Nanobody variants against a Xanthomonadaceae histidine kinase

The target is a histidine kinase from Xanthomonadaceae: MDRGDAARAEPDANASKAGDARIRQQLDALGYKYQVDEDGDFVLTFGLDGDRSQMAYVLSSTQSYGKLQVREVWSPGYRAADQDFPADVANRLLEDSHLSKMGGWVKQDGVAVFVVKLDAGAAQDDLDDAIDYVVRAADQMEAVLTPGKDEF

The starting nanobody, numbered sequentially along its chain, is: QVQLVETGGGLVQPGGSLRLSCTASGFTSIFAIMNWVRQAPGKGLEWLSGINIINGNTYYADSVKGRFTISRDNAKNTLYLQMNSLQPDDTAVYFCARVSLKGLSPRRTFWGQGTQVTVSS

Predicted structure:
């Protein structure tokens, strides 16, 4: 079965266009430059050593589990040629996730994304650490998996 | 301020072809699927085809597989639907829709205003 069901368009309620106010205040206080995308998520692009760059997302929507409200911070690091990752790539991403201090790799429709999950009420410095971590983890893995490319 | 604009609709004879275009503007996220959806007179929405804008993977409803081809020009941020072997029951308003992949459910969807396709002798 292809991914046709995941591709279906469904009506949705309009989400906040300004993004989450708490996250905006925190990013402003940290001095980050960002855009708020059409989903209300914060998009940051970082310049790194060697003229490399890397993007990160701070998602405005949170996920609930019991009493927990979970904030996600994302950075993509690999794009497969098709729906599935080659086995050696998938194993390396799993191994890197095991060794990672505060996050792991997930697969989103043929893209490997490094994700850190925080409490939605996390302090400014915790958010800053999460952003730094996903950016570095994703850029380092992109350099390993696709040398000479800077797609993200 | 995001916008999707469909063009290329019109009147065509049975067995004919049309190519629809959808130009997107104002979108910044790379996590999305672009879709074609149609609505025949008095009917509900029917999903036809989708393309993941990150990796280019394409998806088709069984009802149009083999006759319709979705594609995208990244440089122009334009989505296409090539429709061949058109029949009268393909008559509908055709919509471009962009579905976010960063939400779980319900996923955010942005719609164009649609373009009319009429297949008639």

All structures and outcomes here are computed predictions, not measurements.

The first trial makes the replacement N35L in the binder's CDR1, where the asparagine has no consistent contact with the target. The predicted stability of the complex is essentially unchanged. Leucine makes no lasting contact either, although the binder shifts and its R98 loses a salt bridge to target E38. The starting sequence remains the working design.

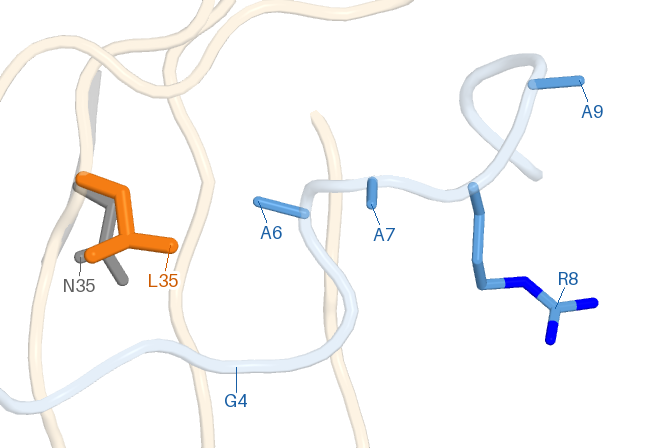
N35L is shown with the old side chain in gray, the new one in orange, and target G4, A6, A7, R8 and A9 in blue. Each close-up shows one of several predicted models, with close polar atoms joined by dashes; the text goes by what most predictions agree on, which may be fewer bonds.

Trial 2, R98Y, replaces the CDR3 arginine that forms that salt bridge with target E38. Predicted binding weakens, and R98 stays. The variant cannot be placed reliably on the target. Lost charge pairing is a plausible cause, though N35L loses the same bridge without an evident cost.

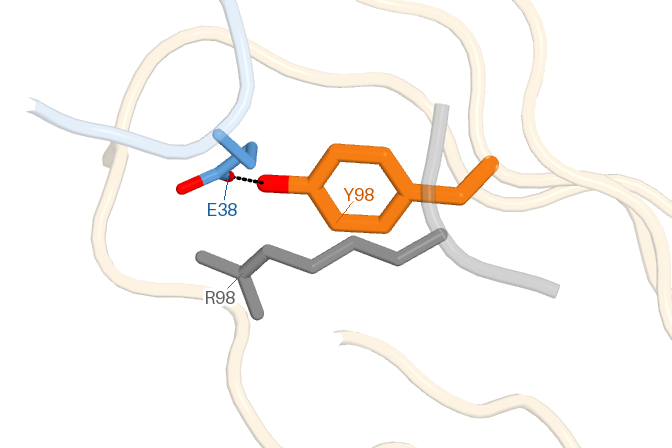
R98Y is shown with target E38.

Trial 3 combines S29R in CDR1 with N55D in CDR2. Binder S29 makes a backbone hydrogen bond to target E38, while N55 rests against target R79 and hydrogen-bonds to the backbone of target D109. The pair is predicted to underperform the working design and is dropped. No dependable binding geometry emerges, and the effects of a bulkier residue at 29 and a negative charge at 55 cannot be separated.

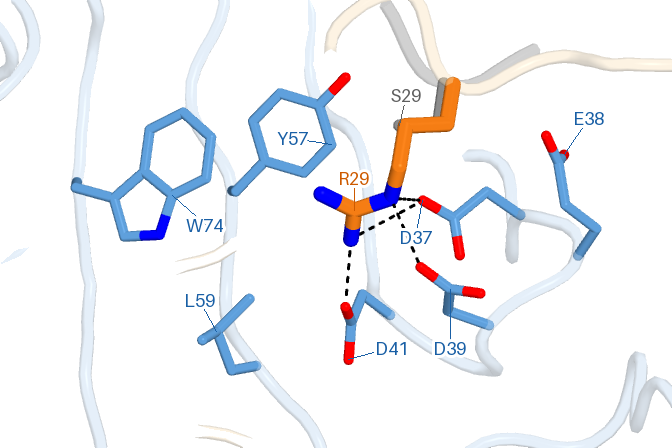
S29R is shown with target D37, E38, D39, D41, Y57, L59 and W74.

Trial 4, L101M, alters a CDR3 leucine that lies against target D109. The modelled complex is about as stable as before, so L101 stays. Methionine trades that packing for a backbone hydrogen bond to target Q108, suggesting some latitude in the shape of this nonpolar side chain.

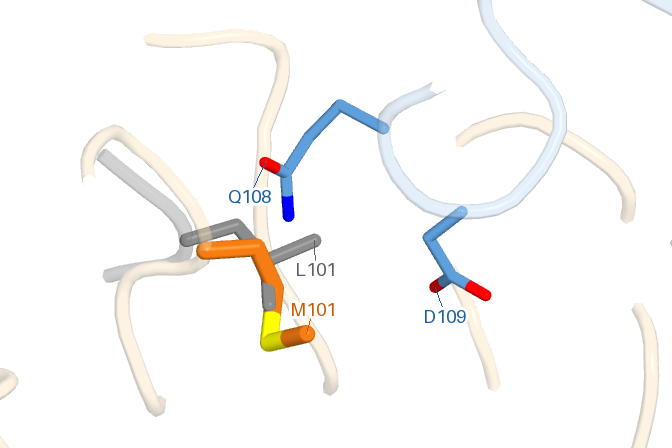
L101M is shown with target Q108 and D109.

Trial 5, N55A, shortens the CDR2 asparagine that contacts target R79 and the backbone of target D109. Predicted binding strengthens, and the variant becomes the working design. Alanine sits against target G110 as the binder shifts. Binder T28 gains packing with target D37, and binder N52 gains packing with target D109 while L101 loses it. The smaller side chain may let CDR2 settle more comfortably against this target loop.

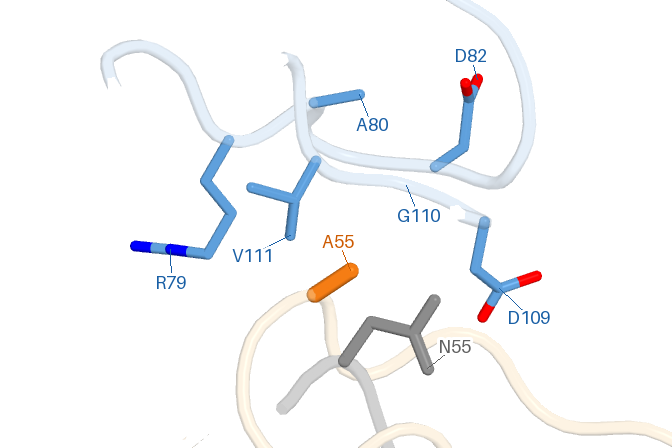
N55A is shown with target R79, A80, D82, D109, G110 and V111.

Trial 6, F31D, replaces a CDR1 phenylalanine nestled among target Y57, W74, P76 and V113. The replacement is predicted to destabilize the complex greatly and is discarded. The variant has no well-defined placement. Aspartate probably forfeits the ring's packing while bringing a charge into a largely nonpolar patch.

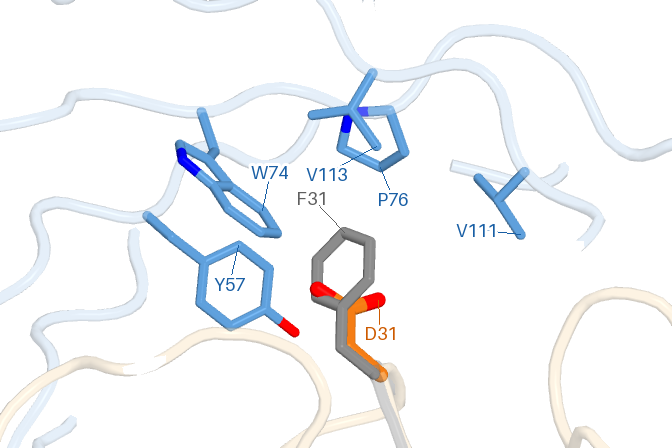
F31D is overlaid on the earlier design's pose, with target Y57, W74, P76, V111 and V113.

Trial 7, F31Y, adds a hydroxyl to the same ring, which contacts target Y57, W74, P76 and V113. Computed binding weakens, and F31 stays. Tyrosine keeps only Y57 and W74, and neighboring binder I30 loses its contacts with target M55, Y57 and F152. A new hydrogen bond from binder S105 to target Q63 and a salt bridge from binder R107 to target D41 do not compensate. The polar hydroxyl likely prevents the ring from seating fully.

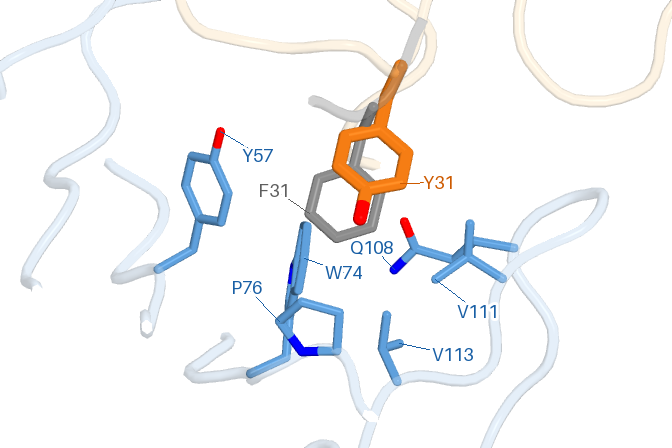
F31Y is shown with target Y57, W74, P76, Q108, V111 and V113.

Trial 8, S29K, changes the CDR1 serine whose backbone bonds to target E38. The variant is predicted to fall far below the working design and is set aside. Its position on the target is uncertain. Lysine might seem suited to this acidic stretch, but both trials with a long, basic residue here fare worse, which may reflect limited room.

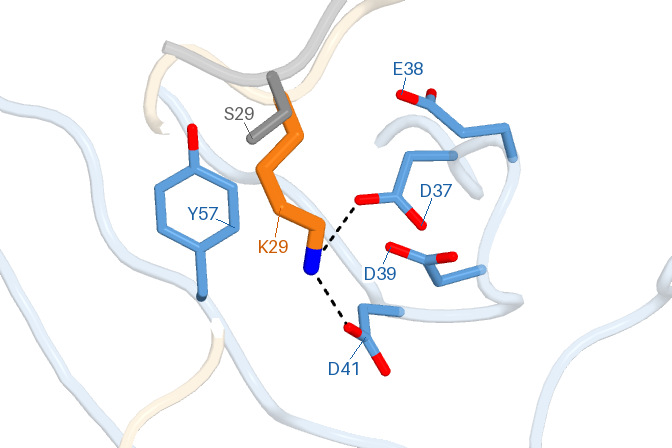
S29K is shown with target D37, E38, D39, D41 and Y57.

Trial 9, L104P, replaces a CDR3 leucine that leans on target Q63. Predicted stability is about the same, and L104 stays. Proline keeps the contact, and binder R107 gains a salt bridge to target D41. The loop apparently tolerates a more constrained backbone here.

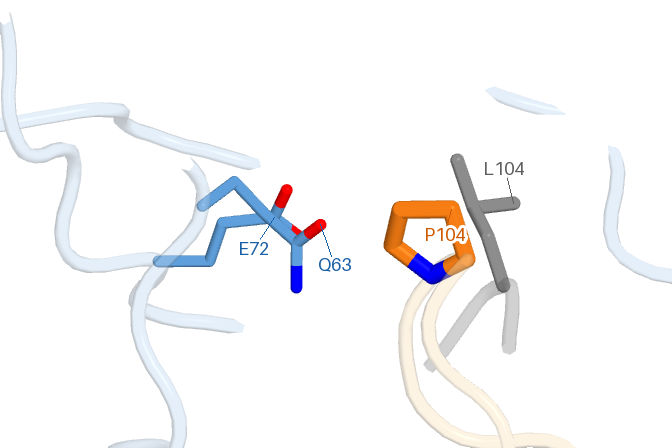
L104P is shown with target Q63 and E72.

Trial 10 pairs F31L in CDR1 with N57D in CDR2. Binder F31 occupies the patch around target W74, while N57 touches target Q83 and hydrogen-bonds to target D109. Predicted binding weakens sharply, and neither replacement is kept. No reliable structure results. Leucine may fill the patch less well than a flat ring, and aspartate may repel D109, but neither effect is isolated.

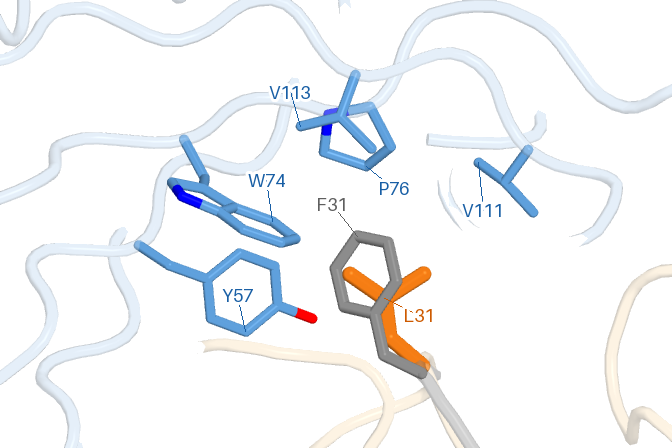
F31L is shown with target Y57, W74, P76, V111 and V113.

Trial 11 combines P106G and R108N in CDR3. Binder P106 has no persistent target contact, and R108 hydrogen-bonds to the backbone of target E38. The pair is predicted to outperform the working design and is carried forward. G106 also lacks a steady contact, while N108 hydrogen-bonds to target K17 and D39 and packs against K17. The binder shifts, bringing its V2, F110 and W111 into contact with target N14. Added flexibility and the removal of a positive charge near K17 could each contribute, so the credit belongs to the pair.

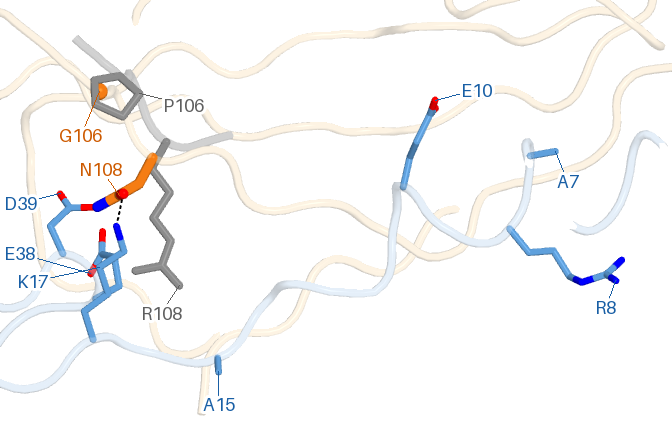
R108N and P106G are shown with target A7, R8, E10, A15, K17, E38 and D39.

Trial 12 joins I30K in CDR1 with N57M in CDR2. Binder I30 packs against target M55 and F152 and makes a backbone hydrogen bond to target Y57, while binder N57 touches target Q83. The replacements are predicted to destabilize the complex and are dropped. In a shifted arrangement, K30 only grazes target Y57, whereas M57 reaches target D82, Q83 and D109, and binder S29 meets target D37. Lost nonpolar packing at position 30 may outweigh these gains, although neither replacement is tested alone.

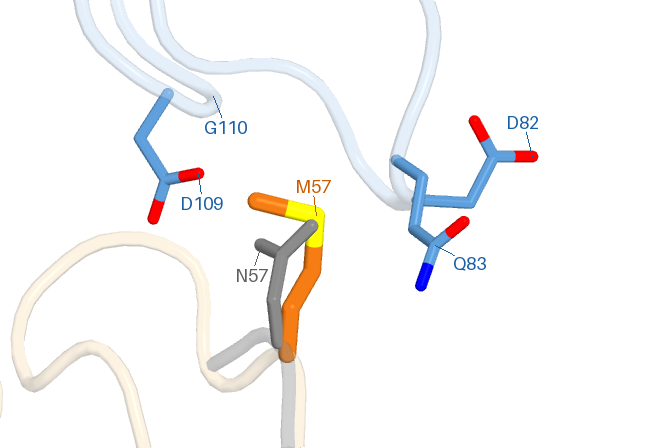
N57M is shown with target D82, Q83, D109 and G110.

Trial 13, L104I, changes the CDR3 leucine that now only brushes target Q63. Predicted binding is preserved, and the working design stands. Isoleucine packs more fully against Q63, but the similar results with leucine, isoleucine and proline suggest that the details of this contact matter little.

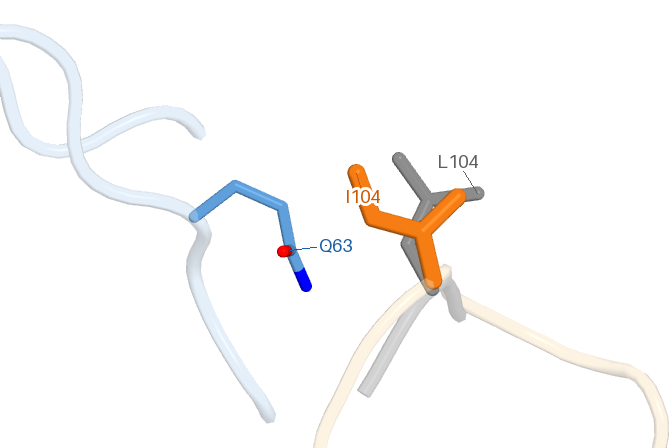
L104I is shown with target Q63.

Trial 14 combines F31G in CDR1 with S100R in CDR3. Binder F31 contacts target Y57, W74, P76 and V113, and S100 hydrogen-bonds to target D39. The variant is predicted to underperform the working design by a wide margin and is discarded. It cannot be positioned with confidence. Loss of the ring would fit the other results at position 31, though crowding by arginine may also contribute.

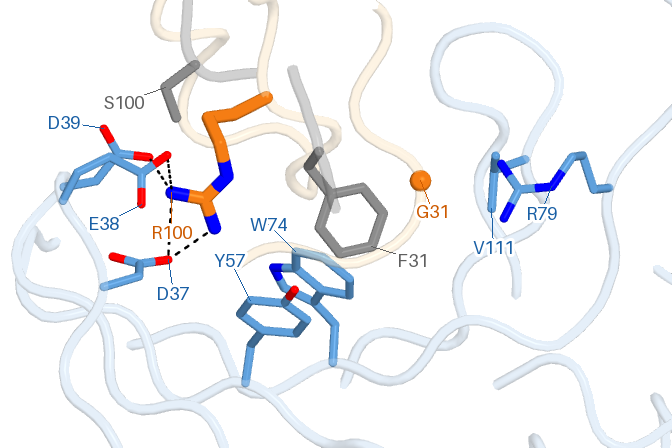
S100R and F31G are shown with target D37, E38, D39, Y57, W74, R79 and V111.

Trial 15, N52T, replaces a CDR2 asparagine that both hydrogen-bonds to and packs against target D109. The replacement is predicted to stabilize the complex and is kept. Threonine retains both interactions as the binder shifts. Binder T28 gains a hydrogen bond to target E38, and F31 gains packing with target Q108 and V111. Binder V2, T28 and I30 lose packing with target N14, D37 and F152, respectively. The contacts at position 52 do not explain the gain, which may come from the reseating of CDR1.

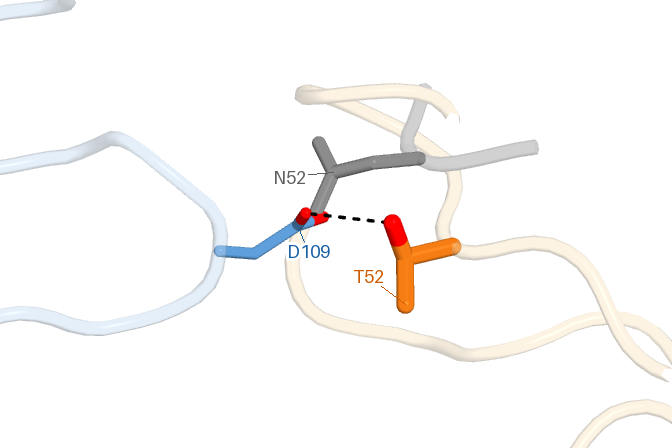
N52T is shown with target D109.

The best design overall carries N52T, N55A, P106G and R108N. It is predicted to be far better than the start, and its interface is modelled with moderate confidence. Its sequence is: QVQLVETGGGLVQPGGSLRLSCTASGFTSIFAIMNWVRQAPGKGLEWLSGITIIAGNTYYADSVKGRFTISRDNAKNTLYLQMNSLQPDDTAVYFCARVSLKGLSGRNTFWGQGTQVTVSS

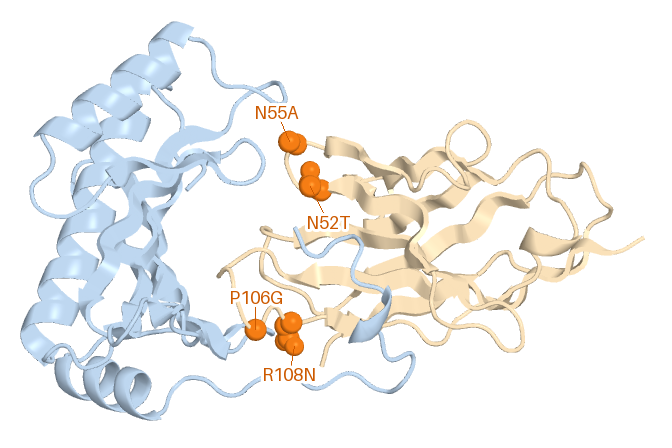
The final complex is shown with the target in pale blue, the binder in pale orange, and the side chains that differ from the start as orange spheres.

Against this target, the predictions favor phenylalanine at binder position 31, seated on the nonpolar patch around target Y57, W74 and V113. The target's acidic D37, E38, D39 and D41 are met by hydrogen bonds from binder T28, S29 and S100 and by salt bridges from R98 and K102, though K102 is never varied. Near target D109, the preference is for compact CDR2 residues, threonine at 52 and alanine at 55. Near target K17, binder G106 and N108 are favored as a pair, while positions 35, 101 and 104 tolerate the nonpolar alternatives tried. The predictions argue against long, basic residues at 29, a charge or hydroxyl at 31, and tyrosine in place of R98. Less certainly, because the evidence comes from paired replacements, they also disfavor lysine at 30 and leucine or glycine at 31.